# Mutational analysis of an antibody Fv against a Chryseobacterium protein

The target is a T9SS type A sorting domain-containing protein from Chryseobacterium.

Target sequence: MPPGEANQEKATFNVFPNPVAKGNTLYFNRAQGYELYDMSGKLTKKEKNALTIPTSELSSGIYVMKTTDGYTKRIIVK

Starting Fv, numbered sequentially along each chain: VH: EVQLVESGGGLVQPGGSLRLSCAASGFTLSDYFDHWVRQAPGKGLEWVAAIFSDGSLIYYADSVKGRFTISADTSKNTAYLQMNSLRAEDTAVYYCSRIILGEAKVVWGQGTLVTVSS VL: DIQMTQSPSSLSASVGDRVTITCRASQDIDNNLAWYQQKPGKAPKLLIYSADSLQSGVPSRFSGSRSGTDFTLTISSLQPEDFATYYCQQTYSESFTFGQGTKVEIK

This is the structural model for those sequences.
Amino acid sequence: MPPGEANQEKATFNVFPNPVAKGNTLYFNRAQGYELYDMSGKLTKKEKNALTIPTSELSSGIYVMKTTDGYTKRIIVK
Amino acid sequence: EVQLVESGGGLVQPGGSLRLSCAASGFTLSDYFDHWVRQAPGKGLEWVAAIFSDGSLIYYADSVKGRFTISADTSKNTAYLQMNSLRAEDTAVYYCSRIILGEAKVVWGQGTLVTVSS
Amino acid sequence: DIQMTQSPSSLSASVGDRVTITCRASQDIDNNLAWYQQKPGKAPKLLIYSADSLQSGVPSRFSGSRSGTDFTLTISSLQPEDFATYYCQQTYSESFTFGQGTKVEIK
Repeated sequence: MPPGEANQEKATFNVFPNPVAKGNTLYFNRAQGYELYDMSGKLTKKEKNALTIPTSELSSGIYVMKTTDGYTKRIIVK
Repeated sequence: EVQLVESGGGLVQPGGSLRLSCAASGFTLSDYFDHWVRQAPGKGLEWVAAIFSDGSLIYYADSVKGRFTISADTSKNTAYLQMNSLRAEDTAVYYCSRIILGEAKVVWGQGTLVTVSS
Repeated sequence: DIQMTQSPSSLSASVGDRVTITCRASQDIDNNLAWYQQKPGKAPKLLIYSADSLQSGVPSRFSGSRSGTDFTLTISSLQPEDFATYYCQQTYSESFTFGQGTKVEIK
């Protein structure tokens, strides 16, 4: 549960598949805004509200996704 | 400007323990990764461990897994490296570095010397 | 673990020379490669990230390139302040491996 979000029912956020083969699509189990950073700290994708992330334009590697709800997810594009 | 200051280095016998600190100053931060990187005297750089700013993602080099623990206290803007079961080959200058998300910017501390010797 | 092999281990050059340092990854790492400069007694300094992106404040004489698993750092016209040791680092996997370093010395 992100800090400062009172009385909200906790819902697990998931993104699949992870790892994802480059060119395939990541799917969220519910809509989220997100920012996607590579390991150098570069912002590579940002959406205010999405159900998916297409990966065809991403380099293979490790990413950190931060969601609007405050979730942090490691994403592996292989 | 952000500055990182390592502390906690010193002389320790094999099998001993030390805790290193990496204190940041001057930040109003976005998210970041903190890394520990070490350099044995006269040798190259060796990555040791990393932790994401909220503590949720942690990585270790194989050479230190099970002996070292990286942690962070975000309220103190400080990362830690707990080093247990120290060996002579752990002797190095230990640097902390911070990769700031959104900026592709890396800040380094000055390093702290750890000497593991009888 | 992904091994990063730098060549040469050292080189001698004169001010004004074009210097080329290579780093080979043991597997495909896409563009997940950084170059660092380190002077004696100092912390490393990031020069290049994402294989070919120049870090802010780094002189334009530094450049990076990639061909498959081979990565190159080029200094187009060596300056006195460029005598240092250079390291590559992969950021593709969770091991974040450095190359062994390349020392650039004055001829």

All structures and binding effects described here are computed predictions, not experimental observations.

## Trial 1: VH S56T/VL D30Y

Given VH S56T/VL D30Y, predicted binding to the target drops. The first mutation adds a methyl group in CDR-H2, and the second exchanges a small acid in CDR-L1 for a large aromatic ring. Neither the starting Fv nor the variant can be placed reliably on the target, so contacts cannot explain the decline. The starting design remains the parent on which the next mutations are made.

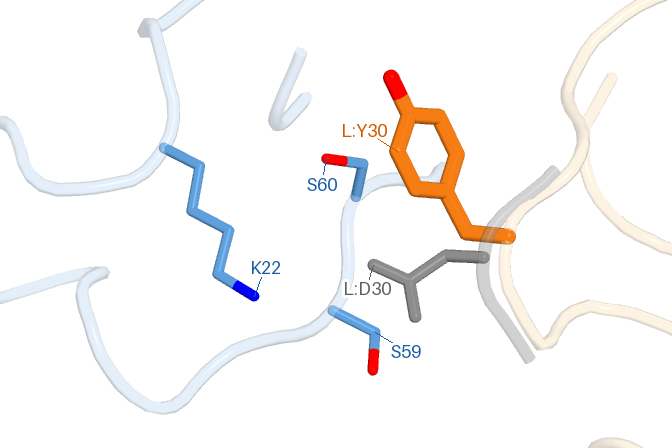
VL D30Y near target Lys22, Ser59 and Ser60, with the old side chain in gray, the new one in orange and target residues in blue. In every panel, a dashed line is a polar contact in that particular model; some don't hold up in repeat predictions, and the text doesn't count them.

## Trial 2: VL I29Y/N32L

Under VL I29Y/N32L, modelled binding is worse. Both mutations lie in CDR-L1, where an aliphatic side chain becomes a bulkier aromatic one and a polar amide becomes hydrophobic. The binding mode is still undefined, which leaves the cause unknown, and both are discarded.

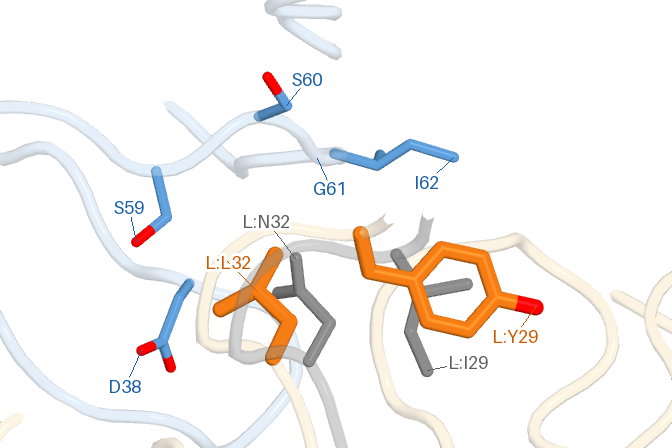
VL I29Y/N32L with target Asp38, Ser59, Ser60, Gly61 and Ile62.

## Trial 3: VH F33W

VH F33W leaves the predicted hold on the target tighter than the parent's. With phenylalanine at this CDR-H1 position the Fv has no settled placement. With tryptophan a defined complex emerges, in which VH Trp33 rests against target Met39, in a loop, and Val64, on a strand. The indole offers more nonpolar surface than a phenyl ring and probably spans these two hydrophobic side chains more fully. The gain belongs to this single mutation, and the variant becomes the parent.

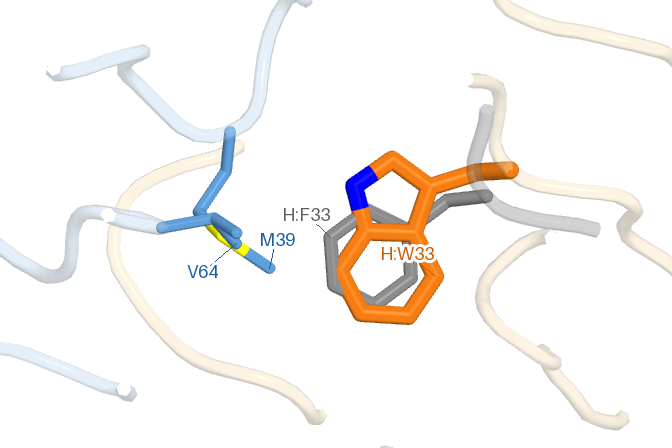
VH F33W beside target Met39 and Val64.

## Trial 4: VH W33F/VL Y92S

What VH W33F/VL Y92S produces in the model is much weaker binding. The reversion removes the indole from target Met39 and Val64. In CDR-L3, the parent's VL Tyr92 lies against target Ser60 and Gly61, and its backbone forms a hydrogen bond with that of target Ile62. The variant has no dependable binding mode. In light of trial 3, losing the tryptophan could be enough to explain this, so little can be concluded about the serine. The parent is retained.

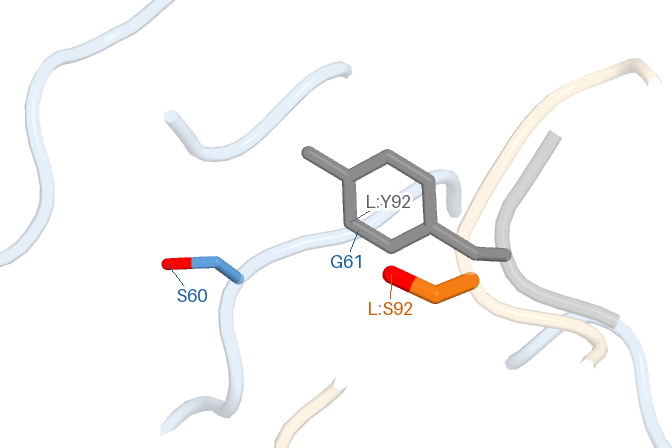
VL Y92S next to target Ser60 and Gly61.

## Trial 5: VH D31H/VL E94D

The Fv with VH D31H/VL E94D is expected to bind far less avidly than the parent. Two salt bridges are affected: VH Asp31 in CDR-H1 pairs with target Lys66, and VL Glu94 in CDR-L3 with target Arg74. Histidine gives up the negative charge, whereas aspartate keeps it on a shorter side chain. Either change might disturb its pairing, but the variant cannot be positioned with confidence and the two effects are inseparable. Neither mutation is kept.

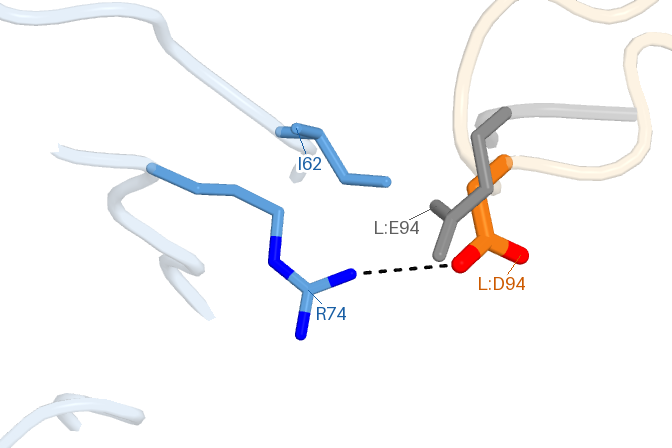
VL E94D with target Ile62 and Arg74.

## Trial 6: VH D31Y/L101K

Provided VH D31Y/L101K is present, the predicted hold loosens sharply. Tyrosine removes the acid facing target Lys66. In CDR-H3, lysine replaces a leucine that sits against target Tyr37 and Gly41, bringing positive charge to a largely nonpolar contact on a lysine-bearing surface. The complex again loses definition. Both variants lacking VH Asp31 fare badly, which suggests that its charge matters, although each carries a second mutation. The parent stands.

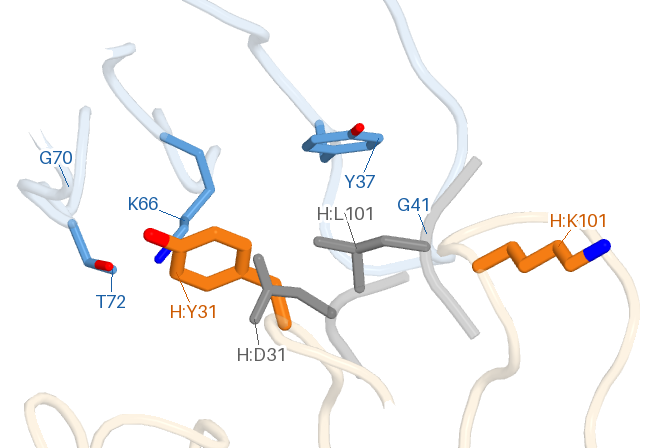
VH D31Y/L101K laid onto the parent's pose, with target Tyr37, Gly41, Lys66, Gly70 and Thr72.

## Trial 7: VL Y92G/S93T

Predicted binding rises given VL Y92G/S93T. The tyrosine's contacts with target Ser60 and Gly61 and its backbone hydrogen bond give way to a glycine that only grazes target Gly61 and Ile62. VL Thr93 brushes target Ile62, as the serine does.

The gains appear elsewhere: VH Leu57 and Tyr59 now meet target Arg74, and the framework residue VL Tyr49 meets target Ser40. A smaller, more flexible CDR-L3 may let the whole Fv settle differently, though neither mutation can be credited alone. The ring at VL position 92 is evidently dispensable, and both mutations are carried forward.

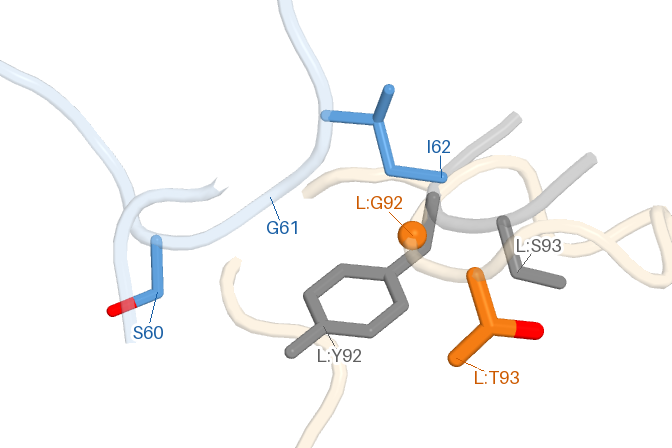
VL Y92G/S93T alongside target Ser60, Gly61 and Ile62.

## Trial 8: VL N31D

Under VL N31D, computed binding is better. This CDR-L1 residue forms a hydrogen bond with target Ser59 both before and after mutation, so the contacts alone do not account for the gain. Aspartate has nearly the shape of asparagine, and its charge may make it a stronger acceptor for the serine hydroxyl or suit the basic residues of this target face. The variant becomes the parent.

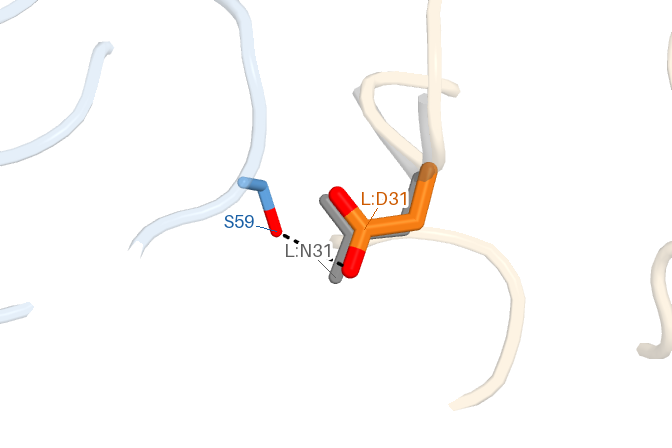
VL N31D and target Ser59.

## Trial 9: VL D30N

VL D30N leaves the modelled hold far looser than the parent's. VL Asp30 forms a salt bridge with target Lys22, lies against target Ser59 and Ser60, and makes a hydrogen bond to the Ser60 backbone. With asparagine, the Fv no longer finds a reliable position. Because size hardly changes, the likely cause is loss of the carboxylate, both as a charge and as a hydrogen-bond acceptor. This agrees with the decline in trial 1, where tyrosine occupies the position. The aspartate stays.

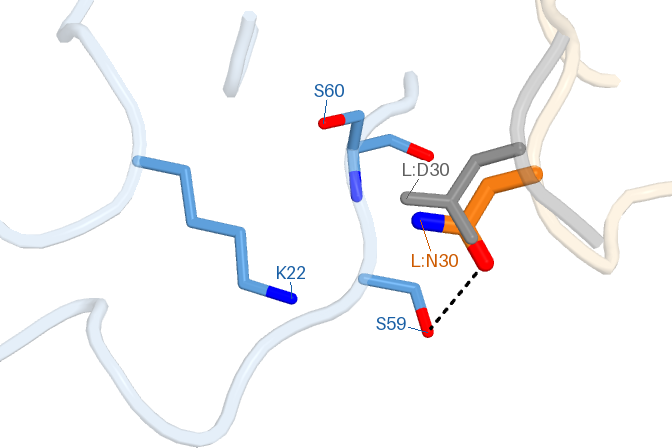
VL D30N with target Lys22, Ser59 and Ser60.

## Trial 10: VH S56I/VL F96I

The predicted product of VH S56I/VL F96I is much weaker binding. VH Ser56 makes marginal contact with target Thr72, and isoleucine makes no lasting contact at all. In CDR-L3, VL Phe96 presses against target Met39, which isoleucine only skims. Elsewhere, VH Phe52 leaves target Lys66, and VH Asp54 loses both a salt bridge to that lysine and a hydrogen bond to target Thr72.

Aromatic rings pair well with methionine, so poorer coverage of target Met39 is a plausible cause, but a disturbance of CDR-H2 may also contribute. Both mutations are dropped.

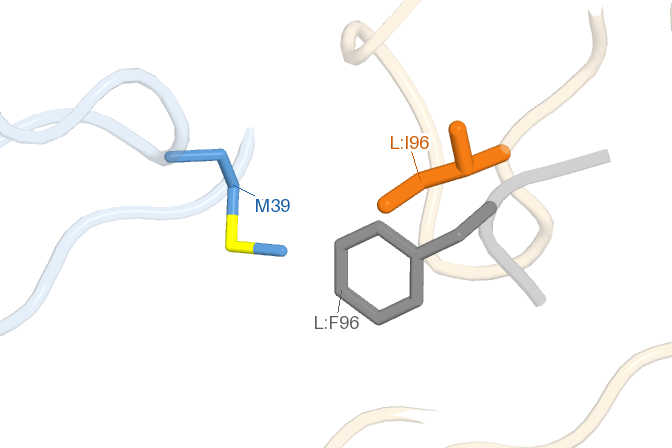
VL F96I beside target Met39.

## Trial 11: VH L57F/VL N32Q

The Fv with VH L57F/VL N32Q is predicted to bind more avidly than the parent. In CDR-H2, leucine contacts target Val64, Thr72 and Arg74, whereas phenylalanine lies along the consecutive strand residues Thr72, Lys73 and Arg74. A flat ring suits such long, partly aliphatic side chains, and VH Tyr59 also gains a hydrogen bond to target Arg74. In CDR-L1, glutamine trades the asparagine's hydrogen bond to the target Ser60 backbone for slight contact with target Asp38, Ser59 and Ser60.

The VH Phe52 and Asp54 contacts lost in trial 10 disappear here too, so they seem inessential. The contacts point to the phenylalanine as the source of the gain, but it is not tested alone. Both mutations enter the parent.

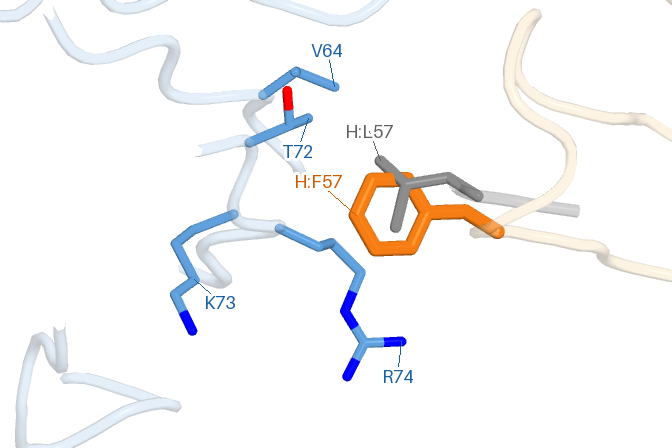
VH L57F with target Val64, Thr72, Lys73 and Arg74.

## Trial 12: VH D54Y/VL Y49R

With VH D54Y/VL Y49R present, the hold is expected to loosen greatly. VH Asp54 now only just reaches target Thr72, and tyrosine finds no stable partner. In the VL framework, arginine replaces the tyrosine's contact with target Ser40 by a hydrogen bond to its backbone and a contact with target Lys42. VH Phe57 also gains contact with target Val64.

These added contacts do not explain the loss, but electrostatics might: the pair removes an acid and sets a positive charge beside a target lysine. The parent is unchanged.

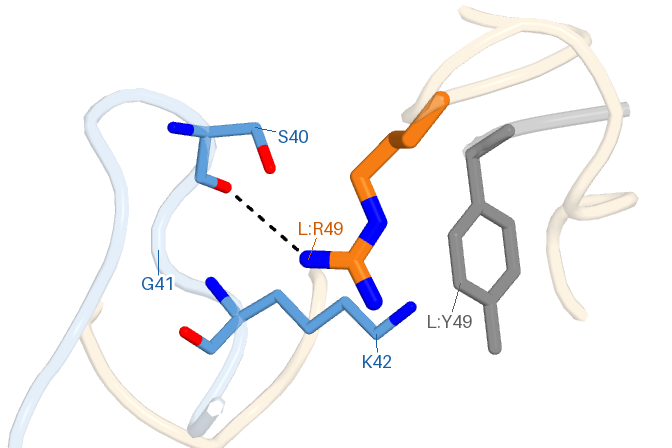
VL Y49R next to target Ser40, Gly41 and Lys42.

## Trial 13: VH L101V

Given VH L101V, modelled binding drops steeply. The parent's leucine extends from CDR-H3 to the ring of target Tyr37, while the valine variant has no well-defined placement. Valine is hydrophobic too, but it is shorter and branches closer to the backbone, so it probably fails to reach the ring or alters the loop's shape. Together with the lysine variant of trial 6, this suggests a need for both length and nonpolar character. Leucine is retained.

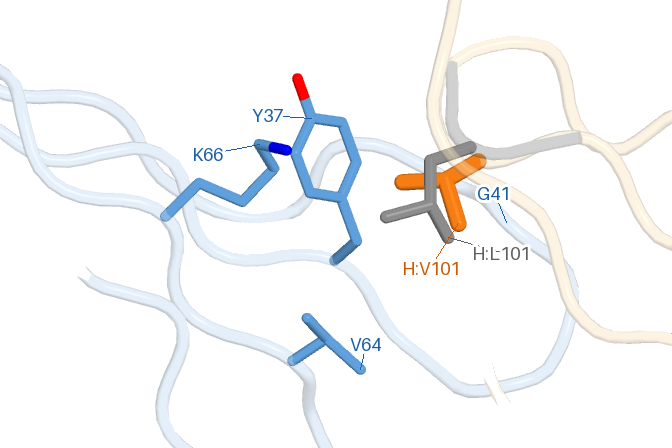
VH L101V among target Tyr37, Gly41, Val64 and Lys66.

## Trial 14: VH Y59T

Under VH Y59T, predicted binding is worse. This CDR-H2 tyrosine forms a hydrogen bond with target Arg74, whereas threonine keeps no consistent contact, presumably because its hydroxyl lies too near the backbone. New contacts arise between VH Asp54 and target Thr72, VH Phe57 and target Val64, and VL Glu94 and target Arg74, but apparently they do not compensate. The tyrosine is kept.

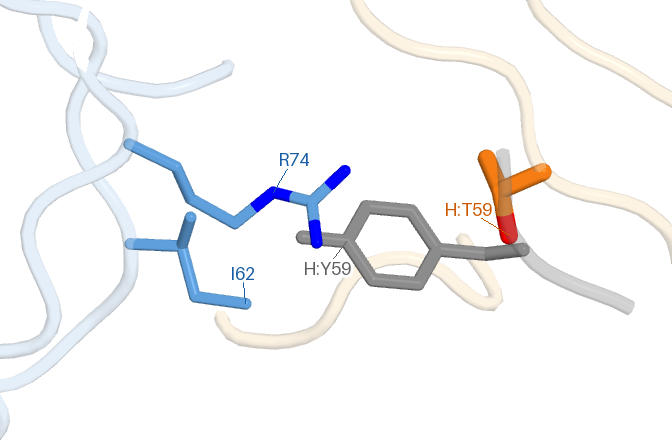
VH Y59T with target Ile62 and Arg74.

## Trial 15: VH L29S/VL E94P

VH L29S/VL E94P leaves the computed hold tighter than the parent's. Neither residue at VH position 29, in CDR-H1, engages the target consistently. VL Pro94 keeps the glutamate's contact with target Ile62 but gives up the salt bridge to target Arg74. VH Tyr59 gains contact with target Ile62, and VH Leu101 with target Val64. Meanwhile, VL Asp30 releases target Lys22 and Ser60 and forms a hydrogen bond with target Ser59.

Proline may stiffen CDR-L3 and favor nonpolar contact around target Ile62, although an indirect effect of the serine cannot be excluded. Neither lost salt bridge appears essential, so the value of VL Asp30 probably extends beyond pairing with target Lys22. Both mutations are adopted.

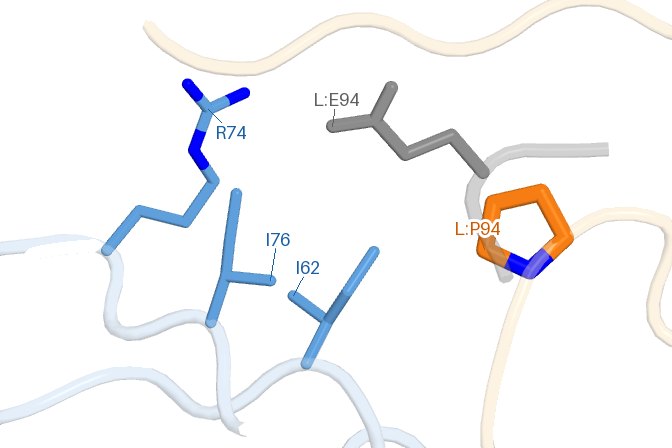
VL E94P with target Ile62, Arg74 and Ile76.

## The final design

The best design is that of trial 15, carrying VH L29S/F33W/L57F and VL N31D/N32Q/Y92G/S93T/E94P. It is predicted to bind far better than the starting Fv, and its interface is modelled with confidence.

Final sequence: VH: EVQLVESGGGLVQPGGSLRLSCAASGFTSSDYWDHWVRQAPGKGLEWVAAIFSDGSFIYYADSVKGRFTISADTSKNTAYLQMNSLRAEDTAVYYCSRIILGEAKVVWGQGTLVTVSS VL: DIQMTQSPSSLSASVGDRVTITCRASQDIDDQLAWYQQKPGKAPKLLIYSADSLQSGVPSRFSGSRSGTDFTLTISSLQPEDFATYYCQQTGTPSFTFGQGTKVEIK

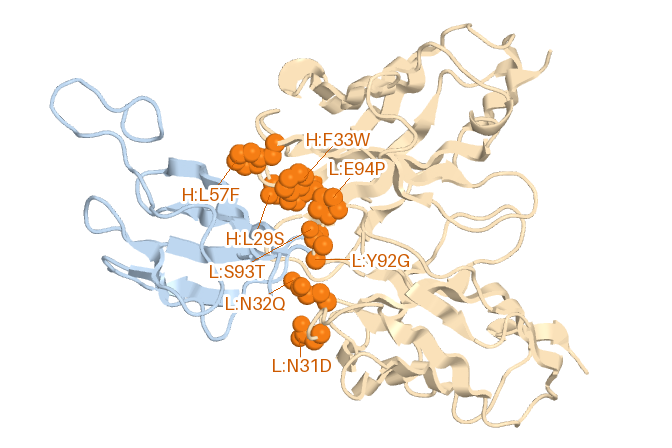
The whole final complex, with the target in pale blue, the Fv in pale orange and side chains that differ from the start as orange spheres.

## What the predictions favor against this target

The predictions favor large nonpolar side chains over target Tyr37, Met39 and Val64. VH Trp33 covers Met39 and Val64, VH Leu101 reaches Tyr37 and Val64, and VL Phe96 adds a ring against Met39. The tryptophan and leucine have the most direct support, from single mutations. Aromatic CDR-H2 residues suit the strand from target Thr72 to Arg74: VH Phe52 contacts Thr72 and Val64, VH Phe57 lies along the strand, and VH Tyr59 forms a hydrogen bond with Arg74.

Acids are favored around this core. In the final model, VH Asp31 forms a salt bridge with target Lys66 and VL Asp31 with target Lys42, while VL Asp30 makes a hydrogen bond to target Ser59, beside VL Gln32. Compact residues suit close approaches: VL Gly92 and VH Gly102 form backbone hydrogen bonds with target Ile62 and Gly41, respectively, and VL Pro94 rests against Ile62.

The models disfavor shrinking VH Trp33, Tyr59 or Leu101 and neutralizing VL Asp30. On the weaker evidence of paired mutations, they also discourage replacing VH Asp31 or VL Phe96, or adding positive charge near the target's lysines.